Researcher: The target is a DUF3471 domain-containing protein from an Acidobacteriota bacterium: MSGFHQLRDFRYRLTVDTAVISTLNGKPRVVTIPAKSTITILDGPFNGARLVEIFWEGKTLMMFTADLKAHAELVDRKKMGISD

The starting nanobody, numbered sequentially, is: QVQLQESGGGLVQAGGSLRLSCAASGTISSLVFVGWYRQAPGKERELVAGILNDGSTFYADSVKSRFTISRDNAKNTVYLQMNSLKPEDTAVYYCAALKSFRDGNFYWGQGTQVTVSS

The two are predicted to dock like this:
Amino acid sequence: MSGFHQLRDFRYRLTVDTAVISTLNGKPRVVTIPAKSTITILDGPFNGARLVEIFWEGKTLMMFTADLKAHAELVDRKKMGISD
Amino acid sequence: QVQLQESGGGLVQAGGSLRLSCAASGTISSLVFVGWYRQAPGKERELVAGILNDGSTFYADSVKSRFTISRDNAKNTVYLQMNSLKPEDTAVYYCAALKSFRDGNFYWGQGTQVTVSS
């Protein structure tokens, strides 16, 4: 995999409780995702490769890429159901 | 269009305290995020603390309970109170801001050196 534009649909497991940002209703607030949770990358990175959009528990959230690098382990890519 | 100016860095003994300030040239309450990053030699720039426009805050695990971020909208300034400083807190500290989470770039200050001696 080369470059950040190819992160979409990759799934990561968080190794620690991780603060992320909800932008629901245009009102940013902090949300904490528990350790061992699995997240999916939806879009990004944004803002000079410092933010990604993620999906977790039915929520779309913004996560700092620094937290992804420090607190997440790659699991797989969500498109596992694609037949050959 | 947003300019950020840090102050308050310096040399401090371990166990000591320091307060960093970040003054913004634009209206700070219109920024969706203001915060602090730091970069130690040989390491990538890492998020330290952030404050959102609703006043909610978050911190890196390594600084929780020791550092406090706060904002004074009347002064267009964000502060980082750093207590119980350790040598591993030594880094250049950057103020950072966003107008939008999806578009644009971070606005960065020039950085201020914090050195914690034993």
């Amino acid at each position: 995999m080369s470059g950040f534009h190819q992160l979409r649909d990759f799934r990561y497991r968080l190794t620690v409780d991780t603060a992320v940002i909800s932008t629901l209703n245009g009102k940013p607030r902090v949300v904490t995702i528990p350790a061992k949770s699995t997240i999916t990358i939806l879009d990004g990175p944004f803002n000079g490769a410092r933010l990604v959009e993620i999906f977790w528990e039915g929520k779309t959230l913004m996560m700092f890429t620094a937290d992804l690098k420090a607190h997440a382990e790659l699991v797989d890519r969500k498109k596992m159901g694609i037949s050959d | 269009q947003v300019q950020l100016q840090e102050s308050g860095g310096g040399l401090v003994q371990a166990g000591g305290s320091l307060r960093l300030s970040c003054a913004a040239s634009g209206t700070i309450s219109s920024l969706v995020f203001v915060g602090w990053y730091r970069q130690a030699p040989g390491k990538e720039r890492e998020l330290v603390a952030g404050i959102l426009n609703d006043g909610s805050t978050f911190y890196a695990d390594s600084v929780k309970s020791r550092f406090t971020i706060s904002r004074d909208n009347a002064k267009n300034t964000v502060y980082l109170q750093m207590n119980s400083l350790k040598p591993e807190d030594t880094a250049v500290y950057y103020c950072a801001a966003l107008k939008s989470f999806r578009d644009g770039n971070f606005y960065w200050g020039q950085g201020t050196q914090v050195t914690v001696s034993s």

Modeller: Every structure and outcome here is a prediction, not a measurement.

Researcher: What does asparagine 105 to aspartate do? This CDR3 residue only grazes the target's Asn47 and Gly48.

Modeller: The predicted effect is strongly positive, and this becomes the parent sequence. Asp105 forms a salt bridge with target Arg50 and a hydrogen bond to the Gly48 backbone. Backbone hydrogen bonding to target Asn47 shifts from binder Phe101 to Asp103 and Gly104, so the new charge probably helps reseat the loop.

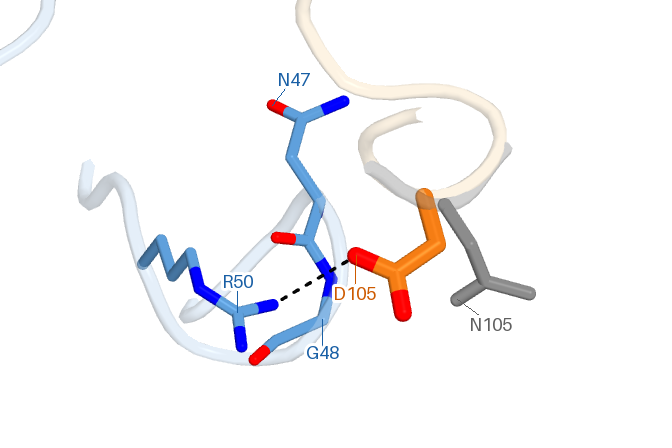
Asparagine 105 to aspartate near target Asn47, Gly48 and Arg50, with the old side chain gray, the new one orange and target residues blue. The close-ups each come from a single predicted structure, whose polar contacts are dashed; the description keeps to bonds found in a majority of the models.

Researcher: And arginine 102 to valine? The arginine forms salt bridges with target Asp43 and Glu53 and contacts Phe46, Asn47 and Met62.

Modeller: It is far inferior by the score, with no reliable placement on the target. Valine presumably lacks the reach and charge to engage those acids.

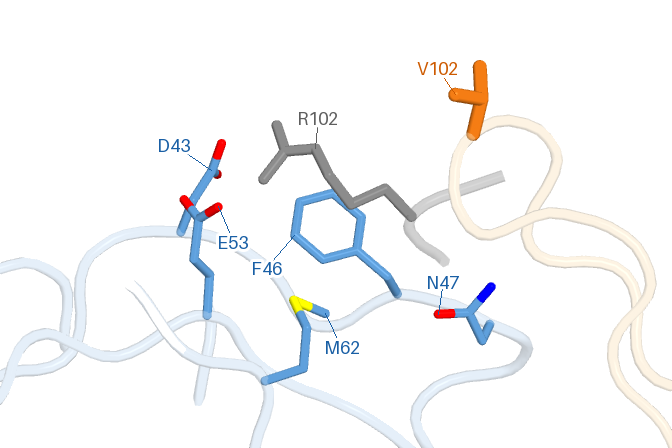
Arginine 102 to valine, overlaid on the parent pose, near target Asp43, Phe46 and Glu53.

Researcher: In CDR2, Asp54 rests against target Arg29. What about aspartate 54 to serine?

Modeller: The predicted effect is strongly negative, and the binding mode becomes uncertain. A negative charge near Arg29 may matter even without a salt bridge.

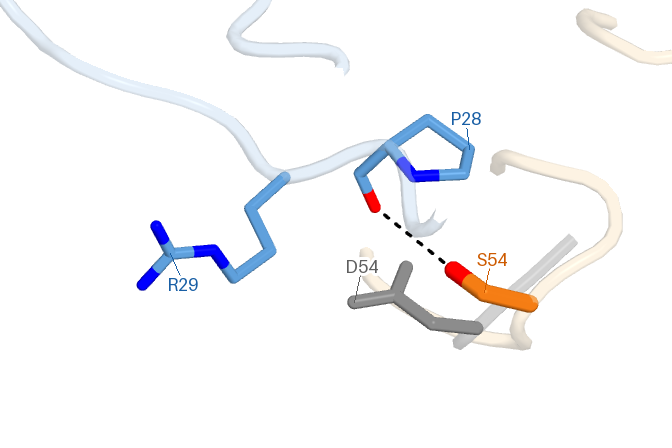
Aspartate 54 to serine near target Pro28 and Arg29.

Researcher: Suppose we pair phenylalanine 58 to arginine with glycine 104 to phenylalanine? Phe58 lies against target Val30 and Phe64, while Gly104 makes a backbone hydrogen bond with Asn47.

Modeller: That variant is far inferior by the score and has no dependable pose. Charge on a hydrophobic patch or bulk in the loop could each be responsible.

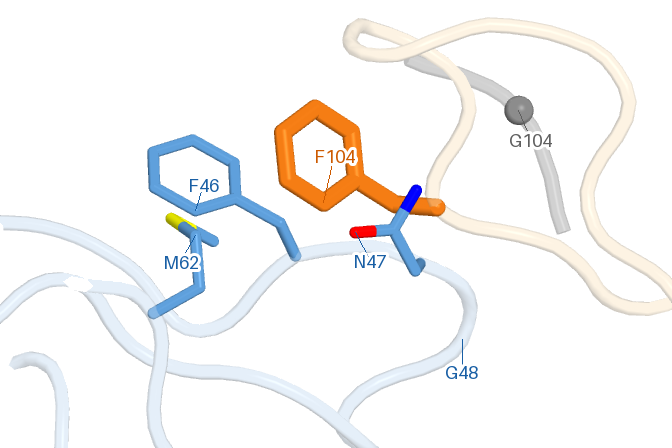
Glycine 104 to phenylalanine, overlaid on the parent pose, near target Phe46, Asn47 and Gly48.

Researcher: How about leucine 52 to arginine? This CDR2 leucine nestles against target Ile21, Pro28, Arg29 and Val30.

Modeller: The predicted effect is strongly negative, leaving the docking unresolved. Arginine probably suits neither the nonpolar surface nor the like charge of Arg29.

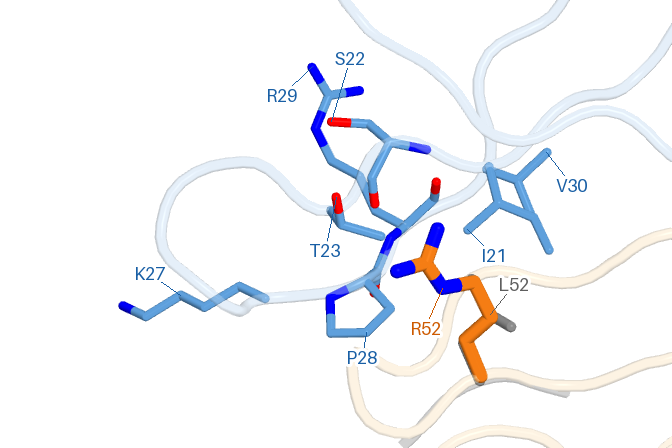
Leucine 52 to arginine, overlaid on the parent pose, near target Ile21, Pro28, Arg29 and Val30.

Researcher: What of serine 56 to isoleucine with phenylalanine 101 to proline? Ser56 hydrogen-bonds to the target's Val30 backbone, and Phe101 covers Ile21, Thr23, Pro28, Leu51 and Met62.

Modeller: By the score it is far inferior, and no convincing complex emerges. Isoleucine has no hydroxyl, while proline removes the aromatic ring and restricts the backbone, so either could contribute.

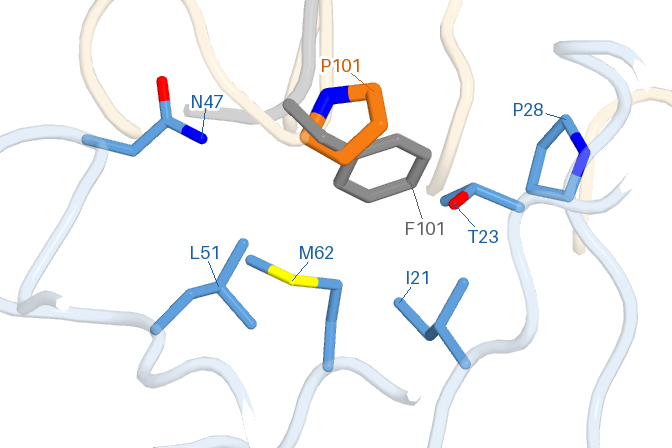
Phenylalanine 101 to proline near target Ile21, Pro28 and Met62.

Researcher: And leucine 52 to glutamine with leucine 98 to threonine? Leu52 sits by target Ile21 and Val30, and Leu98, in CDR3, against Asn47.

Modeller: The predicted effect is strongly negative, without a trustworthy pose. Both mutations add polarity, which may weaken packing, but their effects cannot be separated.

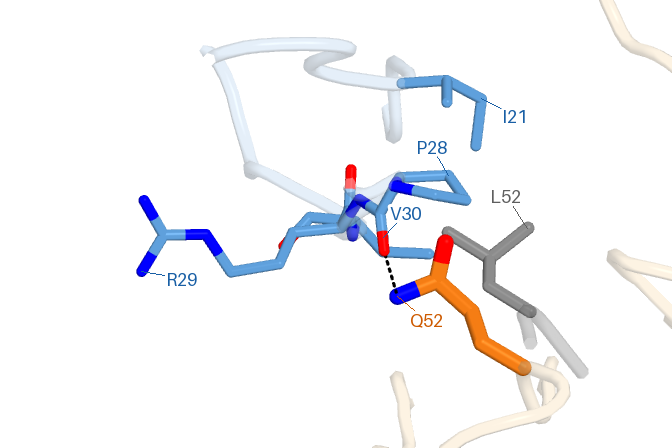
Leucine 52 to glutamine near target Ile21, Pro28, Arg29 and Val30.

Researcher: What happens with leucine 98 to aspartate plus aspartate 105 to glutamate? Leu98 meets target Asn47, and Asp105 engages Gly48 and Arg50.

Modeller: The pair is far inferior by the score, and its placement is unclear. Burying a charge at 98 could be costly, or glutamate could be too long for aspartate's contacts.

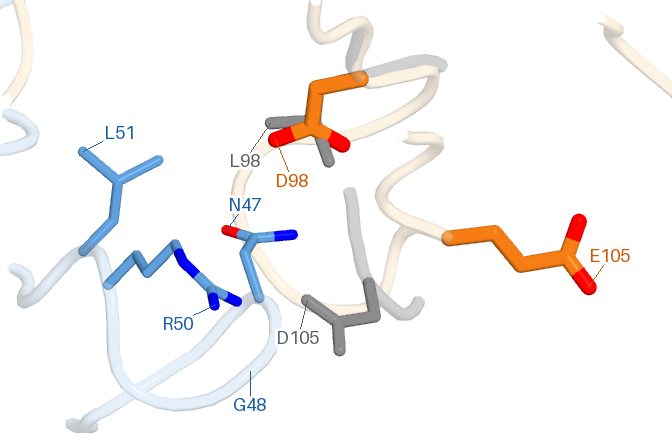
Leucine 98 to aspartate and aspartate 105 to glutamate, overlaid on the parent pose, near target Asn47, Gly48 and Arg50.

Researcher: Phe106 in CDR3 leans on target Asn47, Arg50 and Leu51. What does phenylalanine 106 to leucine do?

Modeller: Its predicted effect is strongly negative. Leucine only skims Asn47 and Arg50. Binder Tyr37 now meets Arg50, but the Asp105 salt bridge and Ser56 hydrogen bond disappear. The broad ring probably braces this part of the interface.

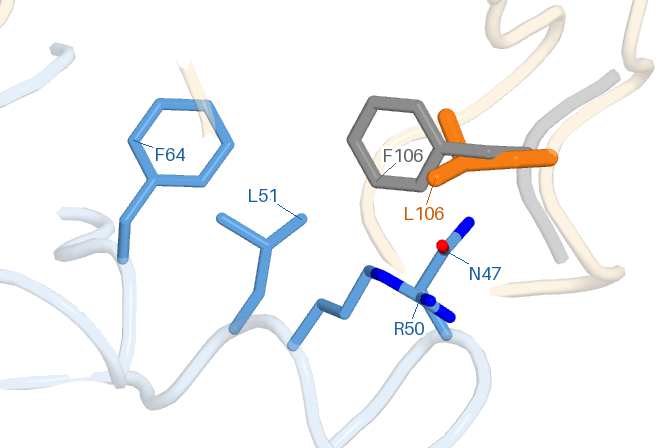
Phenylalanine 106 to leucine near target Asn47, Arg50 and Leu51.

Researcher: Consider aspartate 54 to isoleucine with aspartate 103 to threonine. Asp54 touches target Arg29, and Asp103 has a backbone hydrogen bond with Asn47.

Modeller: This is far inferior by the score, with no credible pose. Losing the acid near Arg29 may hurt again, though the mutation at 103 could also matter.

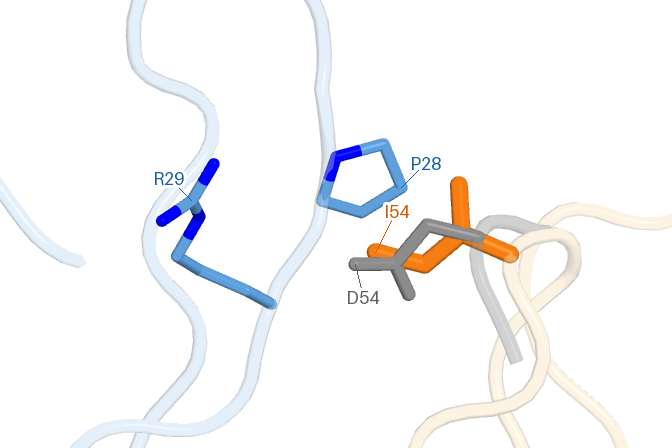
Aspartate 54 to isoleucine near target Pro28 and Arg29.

Researcher: And phenylalanine 101 to leucine, where the ring spans target Ile21, Thr23, Pro28, Leu51 and Met62?

Modeller: The predicted effect is strongly negative. Leucine reaches only Ile21 and Met62, and binder Asn53 loses touch with target Pro28. Hydrophobic character alone seems insufficient without the ring's size and shape.

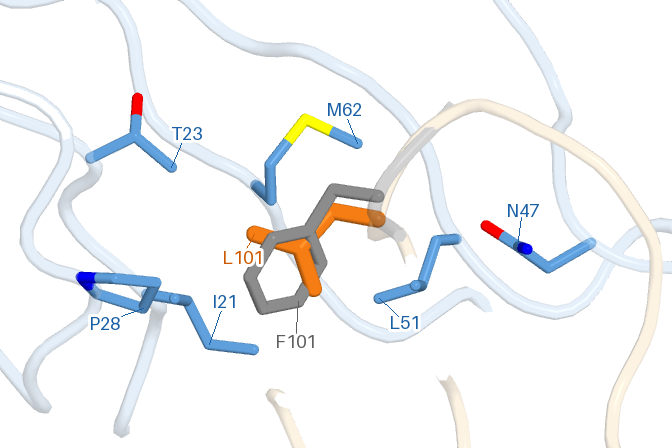
Phenylalanine 101 to leucine near target Ile21, Thr23, Pro28, Leu51 and Met62.

Researcher: What about leucine 98 to alanine with aspartate 105 to threonine? The original residues contact target Asn47, and Gly48 and Arg50, respectively.

Modeller: The variant is far inferior by the score. Both replacements make only glancing contact. The salt bridge goes, as do the hydrogen bonds from binder residues 56, 103, 104 and 105, and binder Arg45 approaches the like-charged target Arg50. Together the mutations apparently loosen the loop's grip.

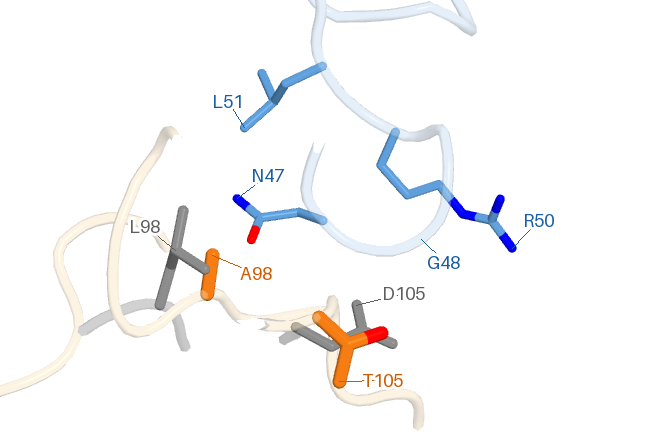
Leucine 98 to alanine and aspartate 105 to threonine near target Asn47, Gly48 and Arg50.

Researcher: How does phenylalanine 101 to tyrosine fare on the patch around target Ile21 and Met62?

Modeller: The predicted effect is strongly negative, and the pose is no longer reliable. That largely nonpolar site may offer the added hydroxyl neither room nor a partner.

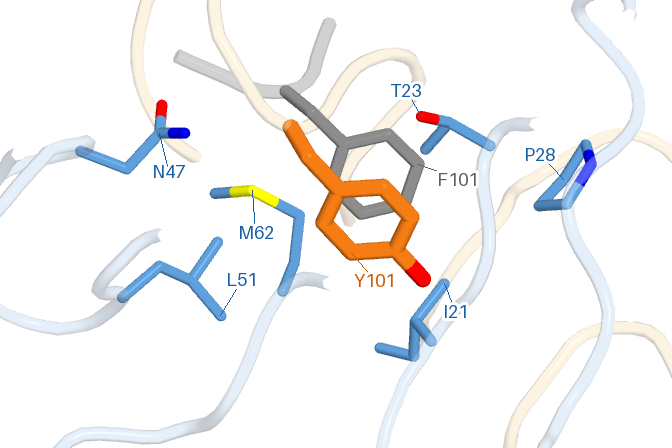
Phenylalanine 101 to tyrosine near target Ile21, Leu51 and Met62.

Researcher: And leucine 52 to alanine with serine 100 to histidine? Leu52 contacts target Ile21 and Pro28 through Val30, while Ser100 makes a backbone hydrogen bond with Asn47.

Modeller: By the score, far inferior. His100 keeps that bond, but Ala52 loses Ile21 and Pro28. Other contacts rearrange, with binder Phe58 leaving target Phe64 and Asp105 losing its bond to Gly48. Lost bulk at 52 is a plausible cause, though histidine may contribute.

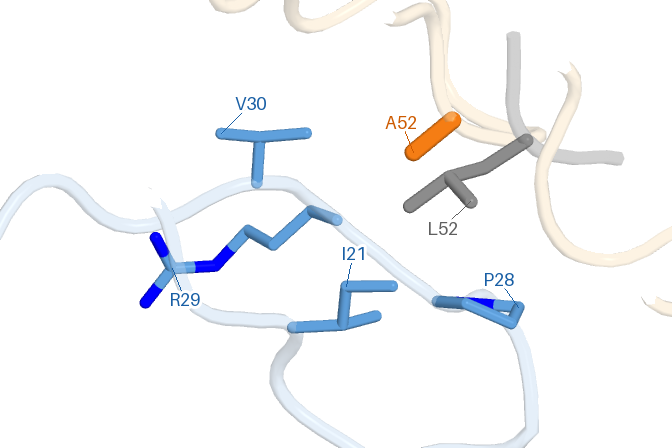
Leucine 52 to alanine near target Ile21, Pro28, Arg29 and Val30.

Researcher: What about aspartate 103 to glycine with aspartate 105 to threonine? Asp103 bonds to target Asn47, and Asp105 to Gly48 and Arg50.

Modeller: The predicted effect is negative. Gly103 preserves the backbone hydrogen bond, which needs no side chain, but Thr105 merely brushes Asn47 and Gly104 loses its bond. New contacts, binder Tyr37 with target Arg50 and binder Asp61 with target His71, apparently fail to compensate.

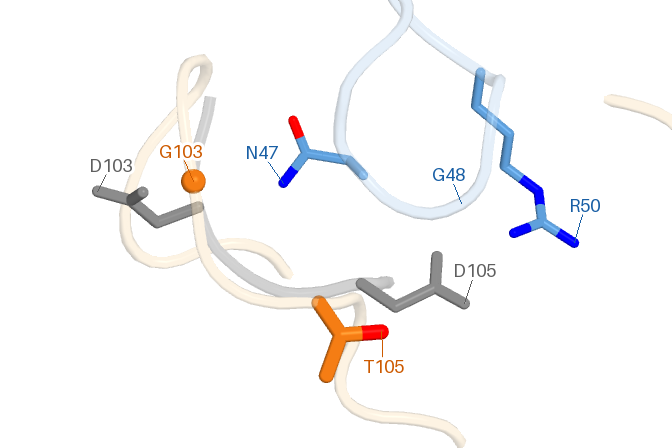
Aspartate 103 to glycine and aspartate 105 to threonine near target Asn47, Gly48 and Arg50.

Researcher: Suppose aspartate 54 to serine comes with serine 56 to aspartate? Asp54 touches target Arg29, and Ser56 hydrogen-bonds to the Val30 backbone.

Modeller: That is superior by the score and becomes the parent sequence. Asp56 keeps the Val30 bond and forms a salt bridge with Arg29, while Ser54 hydrogen-bonds to the Pro28 backbone. Binder Phe106 gains target Phe64, although Phe101 loses Met62 and Asp105 loses its salt bridge. Since Ser54 alone fares badly, CDR2 probably needs an acid near Arg29, and position 56 seems to present it better.

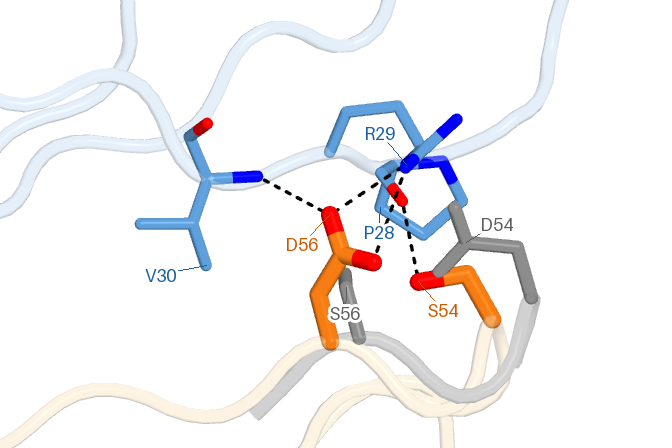
Aspartate 54 to serine and serine 56 to aspartate near target Pro28, Arg29 and Val30.

Researcher: And arginine 102 to leucine? The arginine still pairs with target Asp43 and Glu53 and contacts Phe46 and Asn47.

Modeller: The predicted effect is strongly negative, with no well-defined complex. As with valine, nonpolar packing seemingly cannot replace those salt bridges.

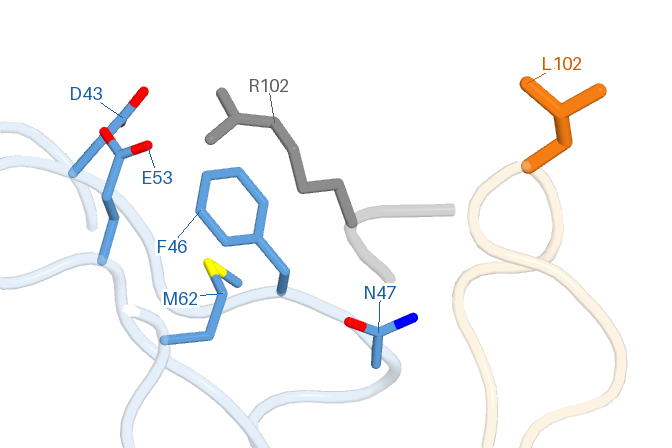
Arginine 102 to leucine, overlaid on the parent pose, near target Asp43, Phe46 and Glu53.

Researcher: Which design is best overall?

Modeller: The one carrying asparagine 105 to aspartate, aspartate 54 to serine and serine 56 to aspartate. It is far superior to the start by the score, with a confidently predicted interface: QVQLQESGGGLVQAGGSLRLSCAASGTISSLVFVGWYRQAPGKERELVAGILNSGDTFYADSVKSRFTISRDNAKNTVYLQMNSLKPEDTAVYYCAALKSFRDGDFYWGQGTQVTVSS

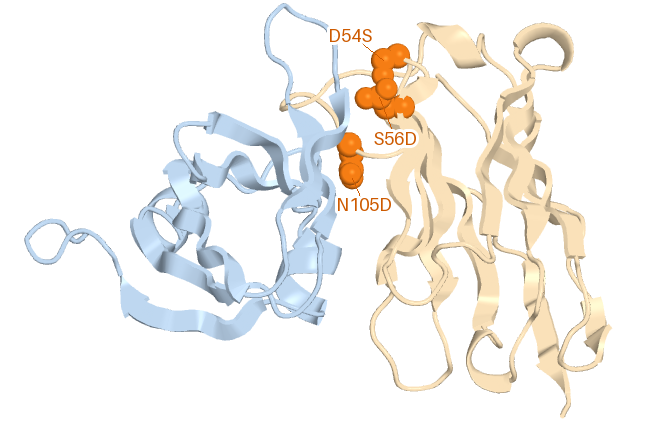
The final complex, with the target pale blue, the binder pale orange and side chains that differ from the start as orange spheres.

Researcher: What does this target want from a binder?

Modeller: The predictions favor close nonpolar packing with well-placed charges. Binder Leu52 and Phe101 cover the patch around target Ile21 and Pro28, while Phe33, Leu47, Phe58 and Phe106 meet target Phe64. Binder Arg102 pairs with target Asp43 and Glu53, and binder Asp56, alongside Ser54, engages target Arg29 and the nearby backbone. CDR3 holds target Asn47 through backbone hydrogen bonds. Aspartate is favored at 105, although its salt bridge does not persist in the best design.

The predictions disfavor shrinking the rings at 101 or 106, adding a hydroxyl at 101, making 102 nonpolar, putting arginine at 52, or leaving target Arg29 without a nearby acid. Smaller or polar residues at 52 and 98 also look risky, though that evidence comes from paired mutations.